Engineer: The target is an N-acetyltransferase domain-containing protein: MKIIETERLYLRELLIDDKKELMKVLSNPESMEFYPNPFSEEKVEKWIQWNIENYKKYKHGLWAVILKEGEVFIGDCGITIQNIGDETVPEIGFHIIKEYCNRGFATEAALACKEYAFKILHYPEIFSYTAVRNIPSQKVAEKIGMRIYKYFEKYGEKQIVRVASNKVP

The starting design is a 70-residue minibinder: DFDDHSEQFLDWQLRRAERAFMRYARRRGLSGGEIAEQWARIRSEILRLWKAGDVLSVLRRLARLERAAQ

The two are predicted to dock like this:
């Protein structure tokens, strides 16, 4: 079932059977440069299961990003509940397979997730955070209209948090 | 991160709801007794919806309260 559809993409719930495709990004050291380590196969399985539980608990999570042309699995993107220092907030996250980076797909998916958070989930604000050195991720947040909110420490390094406000709650 | 933050999320939503209600109460000139009684009902409603797993209704209730507080 398509949760979100855009010009080039659709997003659907992750399935256990997505493990091999999702490993192409989460187990890739280059793609996971800003994380402590790339994910083992077992950790990718747990990531998928965690999102399946998120769908039950919150009615959202990270979804599979499918390129409509050819029905190609290109990564994940969605909304999860995260701690940013002492605040607990809905956060847009994404991981796009390297071969599909720099084609506007992350921005397209993240923008659609922002609209979903406002129009379907009725969140008053939606957040995104990343390591300060993660310039590509920061540019995605900027392109979807998010503004700098605060900084906090995680993974032994400084994180930058951006926010967008819902103008039609 | 993929830890369970649901208790902290609920606490954050309750604080958000209380702030919106207090803005509404101030604007309407509610007495202290009215404030206590109405907040208790709102808080209980949010907690009931949360306990039932109805997160979308929690979020809709908060949106309604925030609109009323404007």
């Amino acid at each position: 079932m398509k949760i979100i559809e855009t010009e080039r993409l659709y997003l659907r719930e992750l399935l256990i059977d997505d493990k091999k495709e999702l490993m192409k990004v989460l187990s890739n050291p280059e793609s996971m440069e800003f994380y402590p380590n790339p994910f083992s196969e077992e950790k990718v399985e747990k990531w998928i299961q965690w999102n399946i539980e998120n769908y039950k608990k919150y009615k959202h999570g990270l979804w599979a990003v499918i390129l409509k042309e050819g029905e190609v699995f290109i990564g994940d993107c969605g909304i999860t509940i995260q701690n940013i220092g002492d605040e607990t907030v809905p956060e847009i996250g994404f991981h796009i397979i390297k071969e599909y980076c720099n084609r506007g797909f992350a921005t397209e998916a993240a923008l659609a997730c922002k609209e979903y958070a406002f129009k379907i989930l009725h969140y008053p604000e939606i957040f995104s955070y990343t390591a300060v050195r993660n310039i590509p991720s920061q540019k995605v947040a900027e392109k979807i209209g998010m503004r700098i909110y605060k900084y906090f420490e995680k993974y032994g390094e400084k994180q930058i948090v951006r926010v967008a406000s819902n103008k039609v709650p | 991160d993929f830890d369970d933050h649901s208790e902290q999320f609920l606490d954050w939503q309750l604080r958000r709801a209380e702030r919106a209600f207090m803005r509404y109460a101030r604007r309407r000139g509610l007495s202290g007794g009215e404030i206590a009684e109405q907040w208790a009902r709102i808080r209980s409603e949010i907690l009931r919806l949360w306990k039932a797993g109805d997160v979308l209704s929690v979020l809709r209730r908060l949106a309604r309260l925030e609109r009323a507080a404007q």

Where do they meet?

Analyst: The binder's opening loop lies against target helix residues from Lys43 to Lys57. Its first and third helices cover a patch around target Tyr58, Ile81 and Leu121 through Pro124. All structures and effects here are computed predictions, plausible but untested by experiment.

Engineer: What about Phe2Asn with Trp50Leu? Binder Phe2 rests against target Lys43, Lys46, Trp47 and Trp50, while the binder's own Trp50 grazes target Tyr58.

Analyst: The variant ranks lower than the start, our baseline, and has no reliable placement. Asparagine probably covers that surface poorly, though either substitution could be responsible.

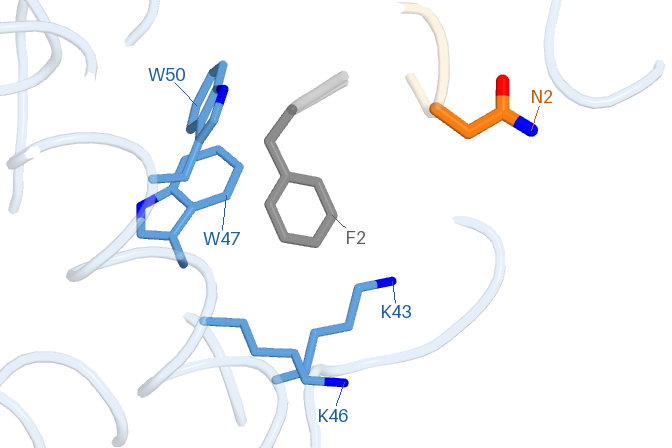
Phe2Asn overlaid on the earlier pose, with the old side chain gray, the new orange, and target Lys43, Lys46, Trp47 and Trp50 blue. Throughout, dashed lines are the polar contacts of just the one model drawn; some don't hold up in repeat predictions, and the text doesn't count them.

Engineer: And Ser6Asp? This first-helix serine lightly touches target Lys57 and Tyr58.

Analyst: Predicted binding is reduced, and the pose is uncertain. A larger, charged group may be hard to accommodate here, despite the nearby lysine.

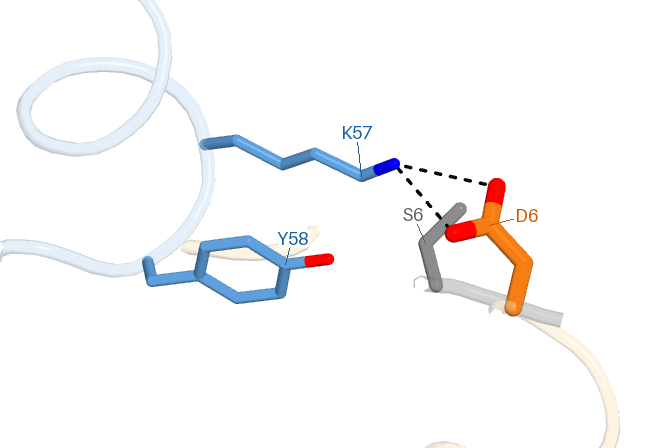
Ser6Asp beside target Lys57 and Tyr58.

Engineer: His5Val changes a loop residue lying against target Ile81 and Asn83. How does it fare?

Analyst: It ranks higher and becomes the baseline. Valine meets target Ile81 and Thr88, although binder Phe2 loses its backbone hydrogen bond to target Trp50. A compact hydrophobic side chain likely suits the isoleucine better than a polar ring.

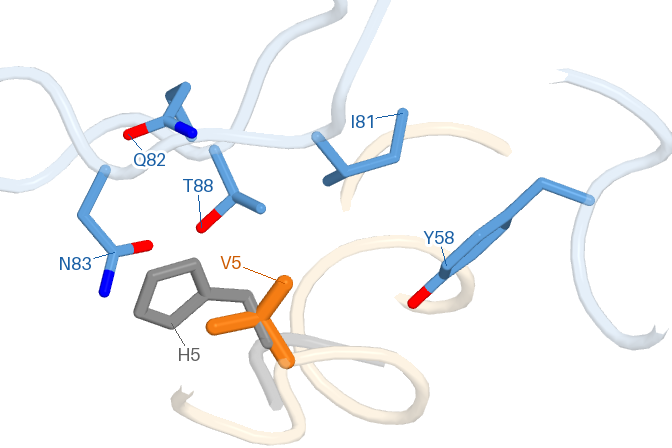
His5Val with target Ile81, Asn83 and Thr88.

Engineer: What of Leu59Ile with Arg60Gln, in the third helix? The leucine contacts target Leu121 and Tyr123, and the arginine brushes target His122.

Analyst: This is expected to be a weaker binder. Glutamine settles against target His122, but isoleucine loses target Leu121. A new salt bridge from binder Arg16 to target Glu125 does not compensate, so leucine's shape may matter.

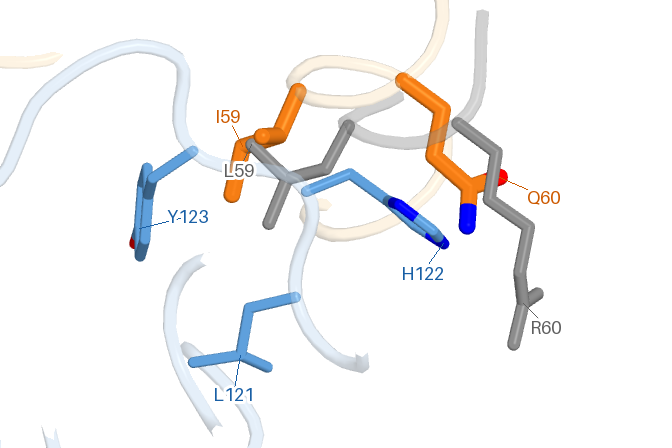
Leu59Ile and Arg60Gln with target Leu121, His122 and Tyr123.

Engineer: Suppose Arg60Gln comes with Phe9Leu. That first-helix phenylalanine sits among target Tyr58, Ile81 and Tyr123.

Analyst: The variant ranks far lower, with no dependable pose. The lost ring is a suspect, but this pair cannot separate the effects.

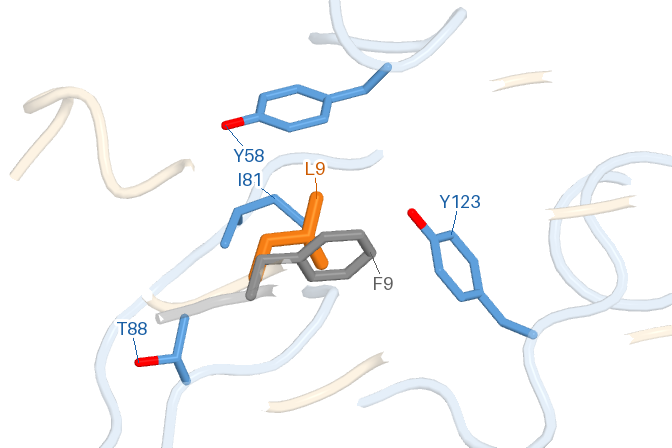
Phe9Leu among target Tyr58, Ile81 and Tyr123.

Engineer: And Phe9Leu alone?

Analyst: Predicted binding is sharply reduced, and placement is again uncertain, so this substitution is harmful by itself. Leucine is also hydrophobic, which suggests that the space between the target tyrosines needs the ring's size and flat face.

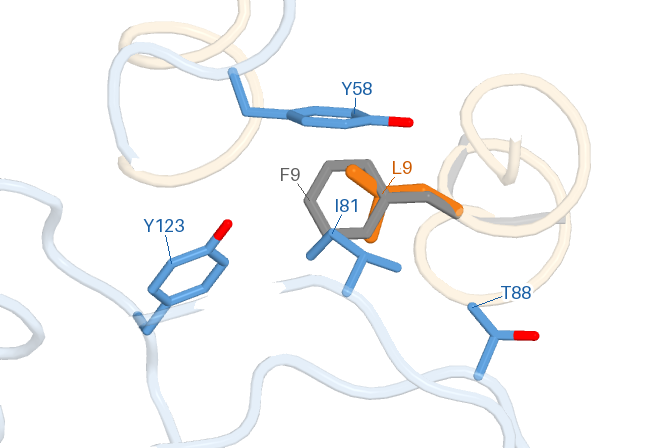
Phe9Leu with target Tyr58, Ile81, Thr88 and Tyr123.

Engineer: What about Leu56Ser with Ala63Arg? These third-helix residues touch target Lys59 and His122, respectively.

Analyst: The pair ranks far below the baseline and finds no clear pose. Serine may give up packing along the lysine's carbon chain, or arginine may crowd the histidine.

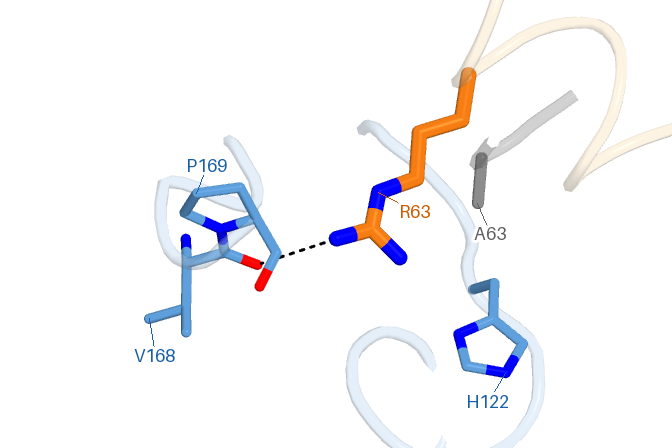
Ala63Arg near target His122, Val168 and Pro169.

Engineer: How about Asp4Trp with Arg16Tyr? The loop aspartate forms a salt bridge with target Lys57. The first-helix arginine hydrogen-bonds to the target's His122 backbone and leans on its Pro124.

Analyst: A much weaker binder is expected. Its placement is unresolved, but tryptophan cannot form the salt bridge, and tyrosine probably cannot reproduce arginine's hydrogen bond.

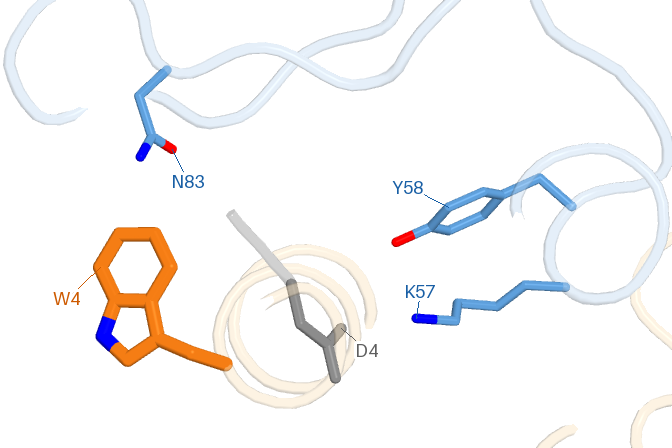
Asp4Trp overlaid on the earlier pose, near target Lys57, Tyr58 and Asn83.

Engineer: And Arg23His with Leu62Val, in the first and third helices? Neither original residue has a lasting target contact.

Analyst: Predicted binding is greatly improved, and both join the baseline. Neither new residue engages the target steadily. Binder Trp12 gains target Pro124, while binder Val5 loses target Thr88. These contacts hardly explain so large a gain; the helices may settle differently.

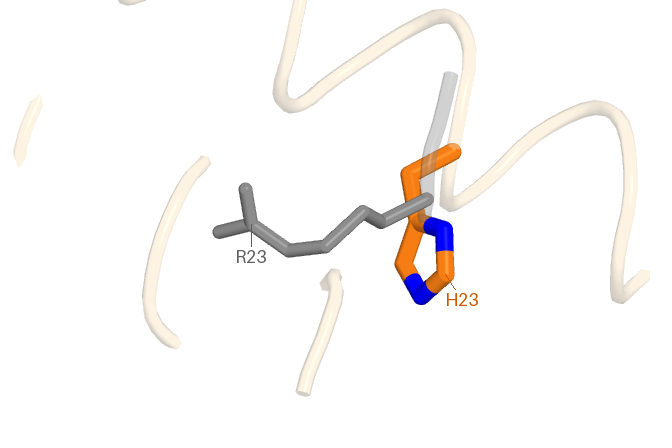
Arg23His, with no target residue close enough to draw.

Engineer: What happens with Ser6Ala and Leu56Ala? The serine now has a backbone hydrogen bond with target Tyr58, and the leucine still meets target Lys59.

Analyst: The variant ranks far lower. The pose shifts, leaving binder Ala6 just grazing target Tyr58 and binder Ala56 against target Tyr123, while binder Phe9 loses both tyrosines. The original residues may help hold that ring in place.

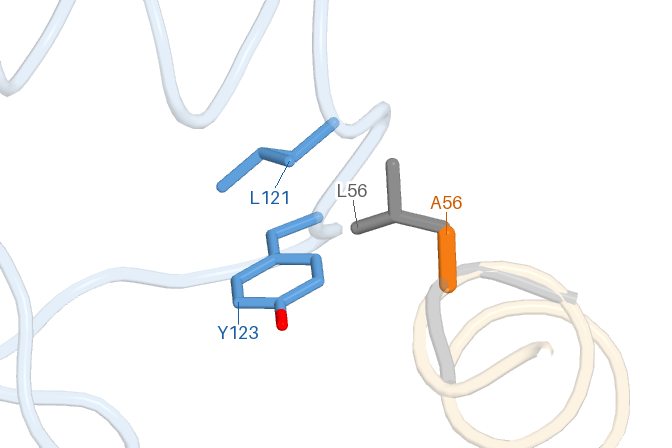
Leu56Ala near target Leu121 and Tyr123, with the old binder overlaid on the new pose.

Engineer: And Glu18Asp with Leu59Thr? The first-helix glutamate has no steady target partner, while the leucine lies against target Leu121 and Tyr123.

Analyst: Predicted binding is greatly reduced, with no trustworthy pose. Threonine is plausibly too short and polar for that patch, though Glu18Asp may also weaken its helix.

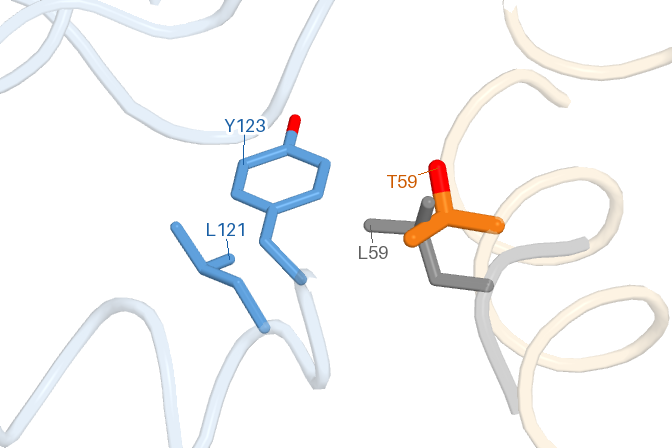
Leu59Thr beside target Leu121 and Tyr123.

Engineer: Phe2Asp with Gln70Phe alters both ends. The phenylalanine covers the target's Trp47 and Trp50 patch, and the glutamine skims target Pro169. What follows?

Analyst: This ranks far lower. Neither replacement holds a target contact, and the binder's Asp4 salt bridge and Ser6 hydrogen bond disappear. Binder Phe2 may therefore anchor the whole opening loop.

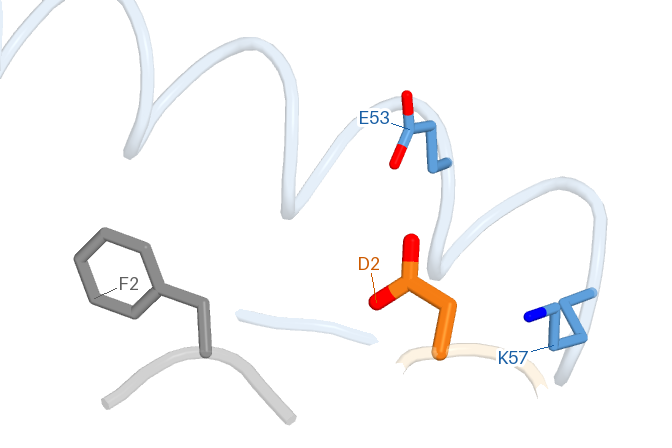
Phe2Asp near target Glu53 and Lys57, with the old binder overlaid on the new pose.

Engineer: What if Phe2Asp accompanies Val5Gln, where the valine touches target Ile81?

Analyst: That is expected to be a far weaker binder, and it cannot be placed reliably. Both substitutions make hydrophobic loop residues polar, probably costing packing.

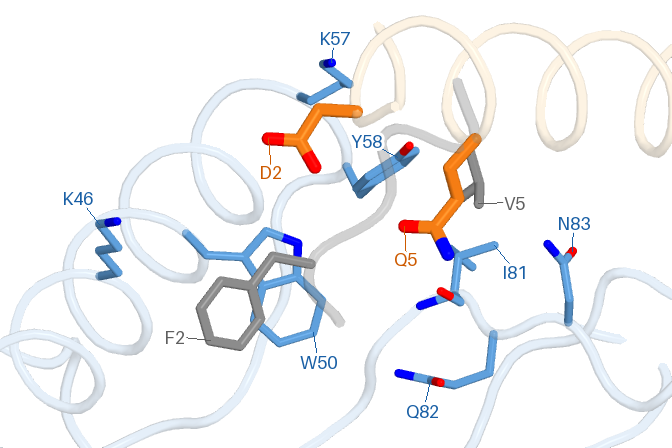
Phe2Asp and Val5Gln overlaid on the earlier pose, near target Lys46, Trp50 and Ile81.

Engineer: And Arg16Lys alone, where arginine meets the target's His122 backbone and Pro124?

Analyst: It ranks far lower and lacks a settled pose. The charge is preserved, so arginine's reach and its flat, hydrogen-bonding guanidinium group are probably what count.

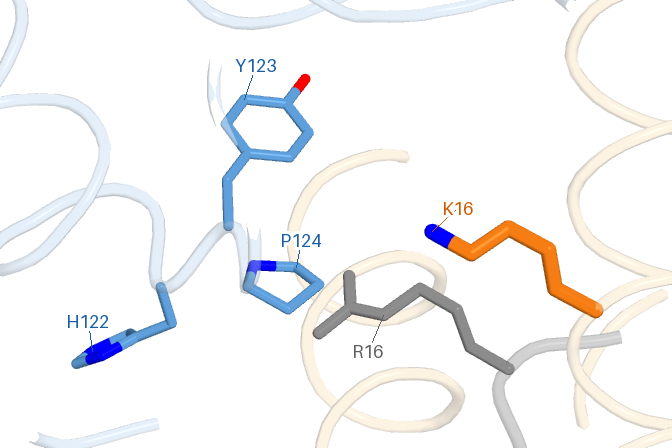
Arg16Lys with target His122, Tyr123 and Pro124.

Engineer: How does Val5Leu with Trp12Lys do? The valine meets target Ile81, and the first-helix tryptophan spans target Pro90, Tyr123 and Pro124.

Analyst: Predicted binding is steeply reduced, leaving the pose in doubt. Lysine likely cannot replace a broad ring against the prolines, although the larger leucine could contribute.

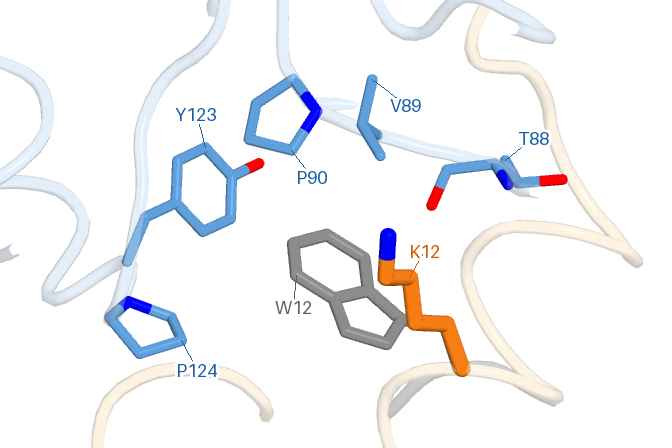
Trp12Lys overlaid on the earlier pose, near target Pro90, Tyr123 and Pro124.

Engineer: What about Leu59Phe with Gln70Leu? The old residues contact target Leu121 and Tyr123 and, faintly, Pro169.

Analyst: The variant ranks far lower. Phenylalanine keeps only target Tyr123, binder Leu70 has no stable partner, and binder Trp12 trades its usual contacts for target Thr88. Extra bulk at position 59 may disturb the neighboring packing.

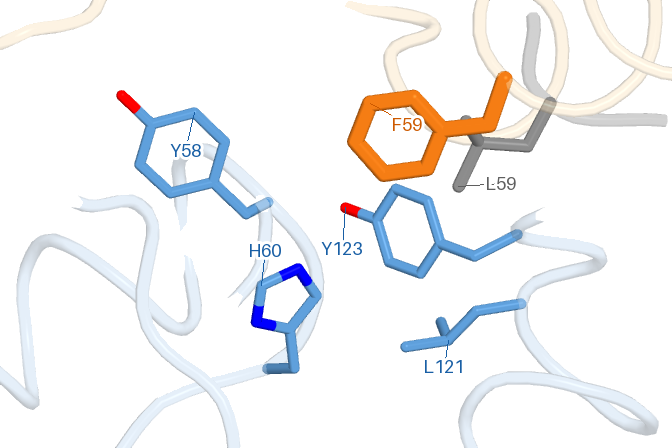
Leu59Phe with target Tyr58, His60, Leu121 and Tyr123.

Engineer: And Val5His, restoring histidine beside target Ile81?

Analyst: A weaker binder is expected. Histidine keeps that contact and adds a backbone hydrogen bond to target Tyr58, so lost contacts are not the explanation. Partly burying a polar ring may carry a cost.

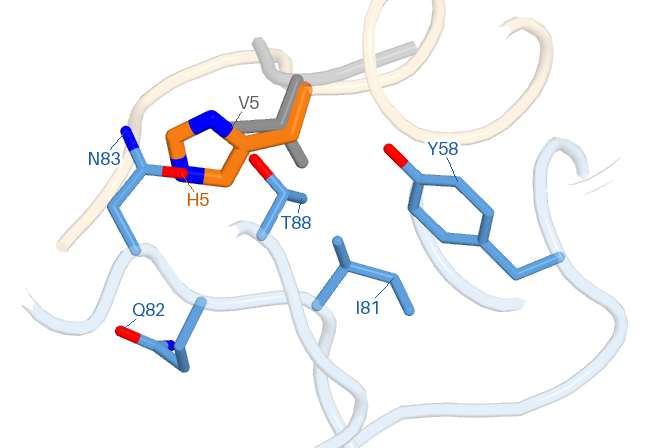
Val5His near target Tyr58, Ile81 and Asn83.

Engineer: What of Trp12Tyr with Arg60Tyr? The tryptophan covers target Pro90, Tyr123 and Pro124, while the arginine just reaches target His122.

Analyst: Predicted binding is much reduced. Binder Tyr60 rests on target His122, but binder Tyr12 retains only target Pro90. The smaller ring probably cannot span the patch.

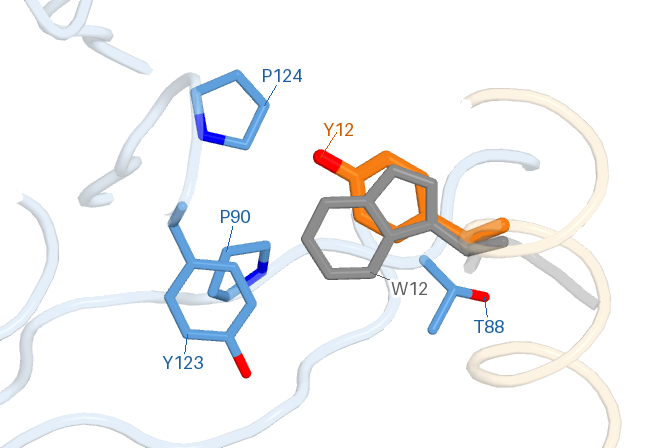
Trp12Tyr with target Pro90, Tyr123 and Pro124.

Engineer: And Leu49Tyr with Gln70Arg? The second-helix leucine has no steady target contact, and the glutamine brushes target Pro169.

Analyst: The variant ranks higher and becomes the baseline. Neither new residue holds on to the target, so contacts do not explain the gain, and neither substitution can be credited alone.

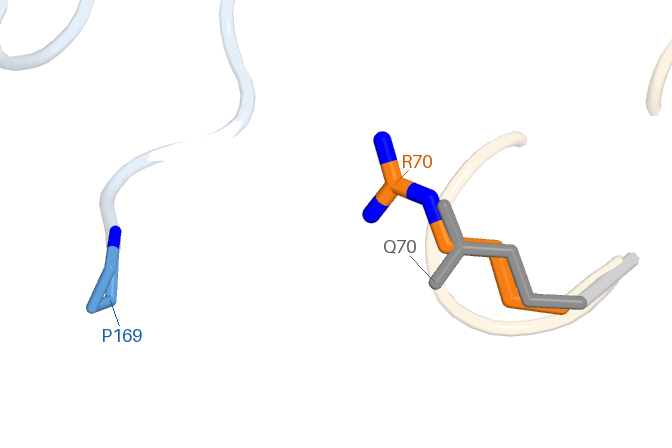
Gln70Arg near target Pro169.

Engineer: Which design is best overall?

Analyst: The one carrying His5Val, Arg23His, Leu49Tyr, Leu62Val and Gln70Arg. It ranks far higher than the start and has a confidently predicted interface: DFDDVSEQFLDWQLRRAERAFMHYARRRGLSGGEIAEQWARIRSEILRYWKAGDVLSVLRRVARLERAAR

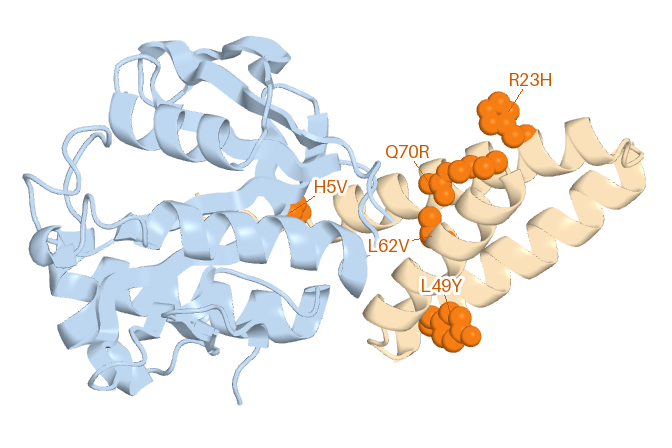
The final complex, with the target pale blue, the binder pale orange and the substituted side chains as orange spheres.

Engineer: What does this target want from a binder?

Analyst: The predictions favor large aromatic side chains: binder Phe9 among target Tyr58, Ile81 and Tyr123, binder Trp12 across target Pro90, Tyr123 and Pro124, and binder Phe2 against target Trp47 and Trp50. They also favor compact, hydrophobic valine at binder position 5, serine at 6, and arginine at 16 to reach the target's His122 backbone. Around these, the best design keeps its Asp4 salt bridge to target Lys57, leucines at 56 and 59, and a small alanine at 63.

The evidence is cleanest at binder positions 5, 6, 9 and 16, since the others change only in pairs. The predictions argue against shrinking the aromatic rings, making the hydrophobic contacts polar, putting aspartate at 6, reshaping binder Leu59 or treating lysine as equivalent to arginine at 16. They favor keeping Arg23His with Leu62Val and Leu49Tyr with Gln70Arg, even though those residues make no steady contact with the target.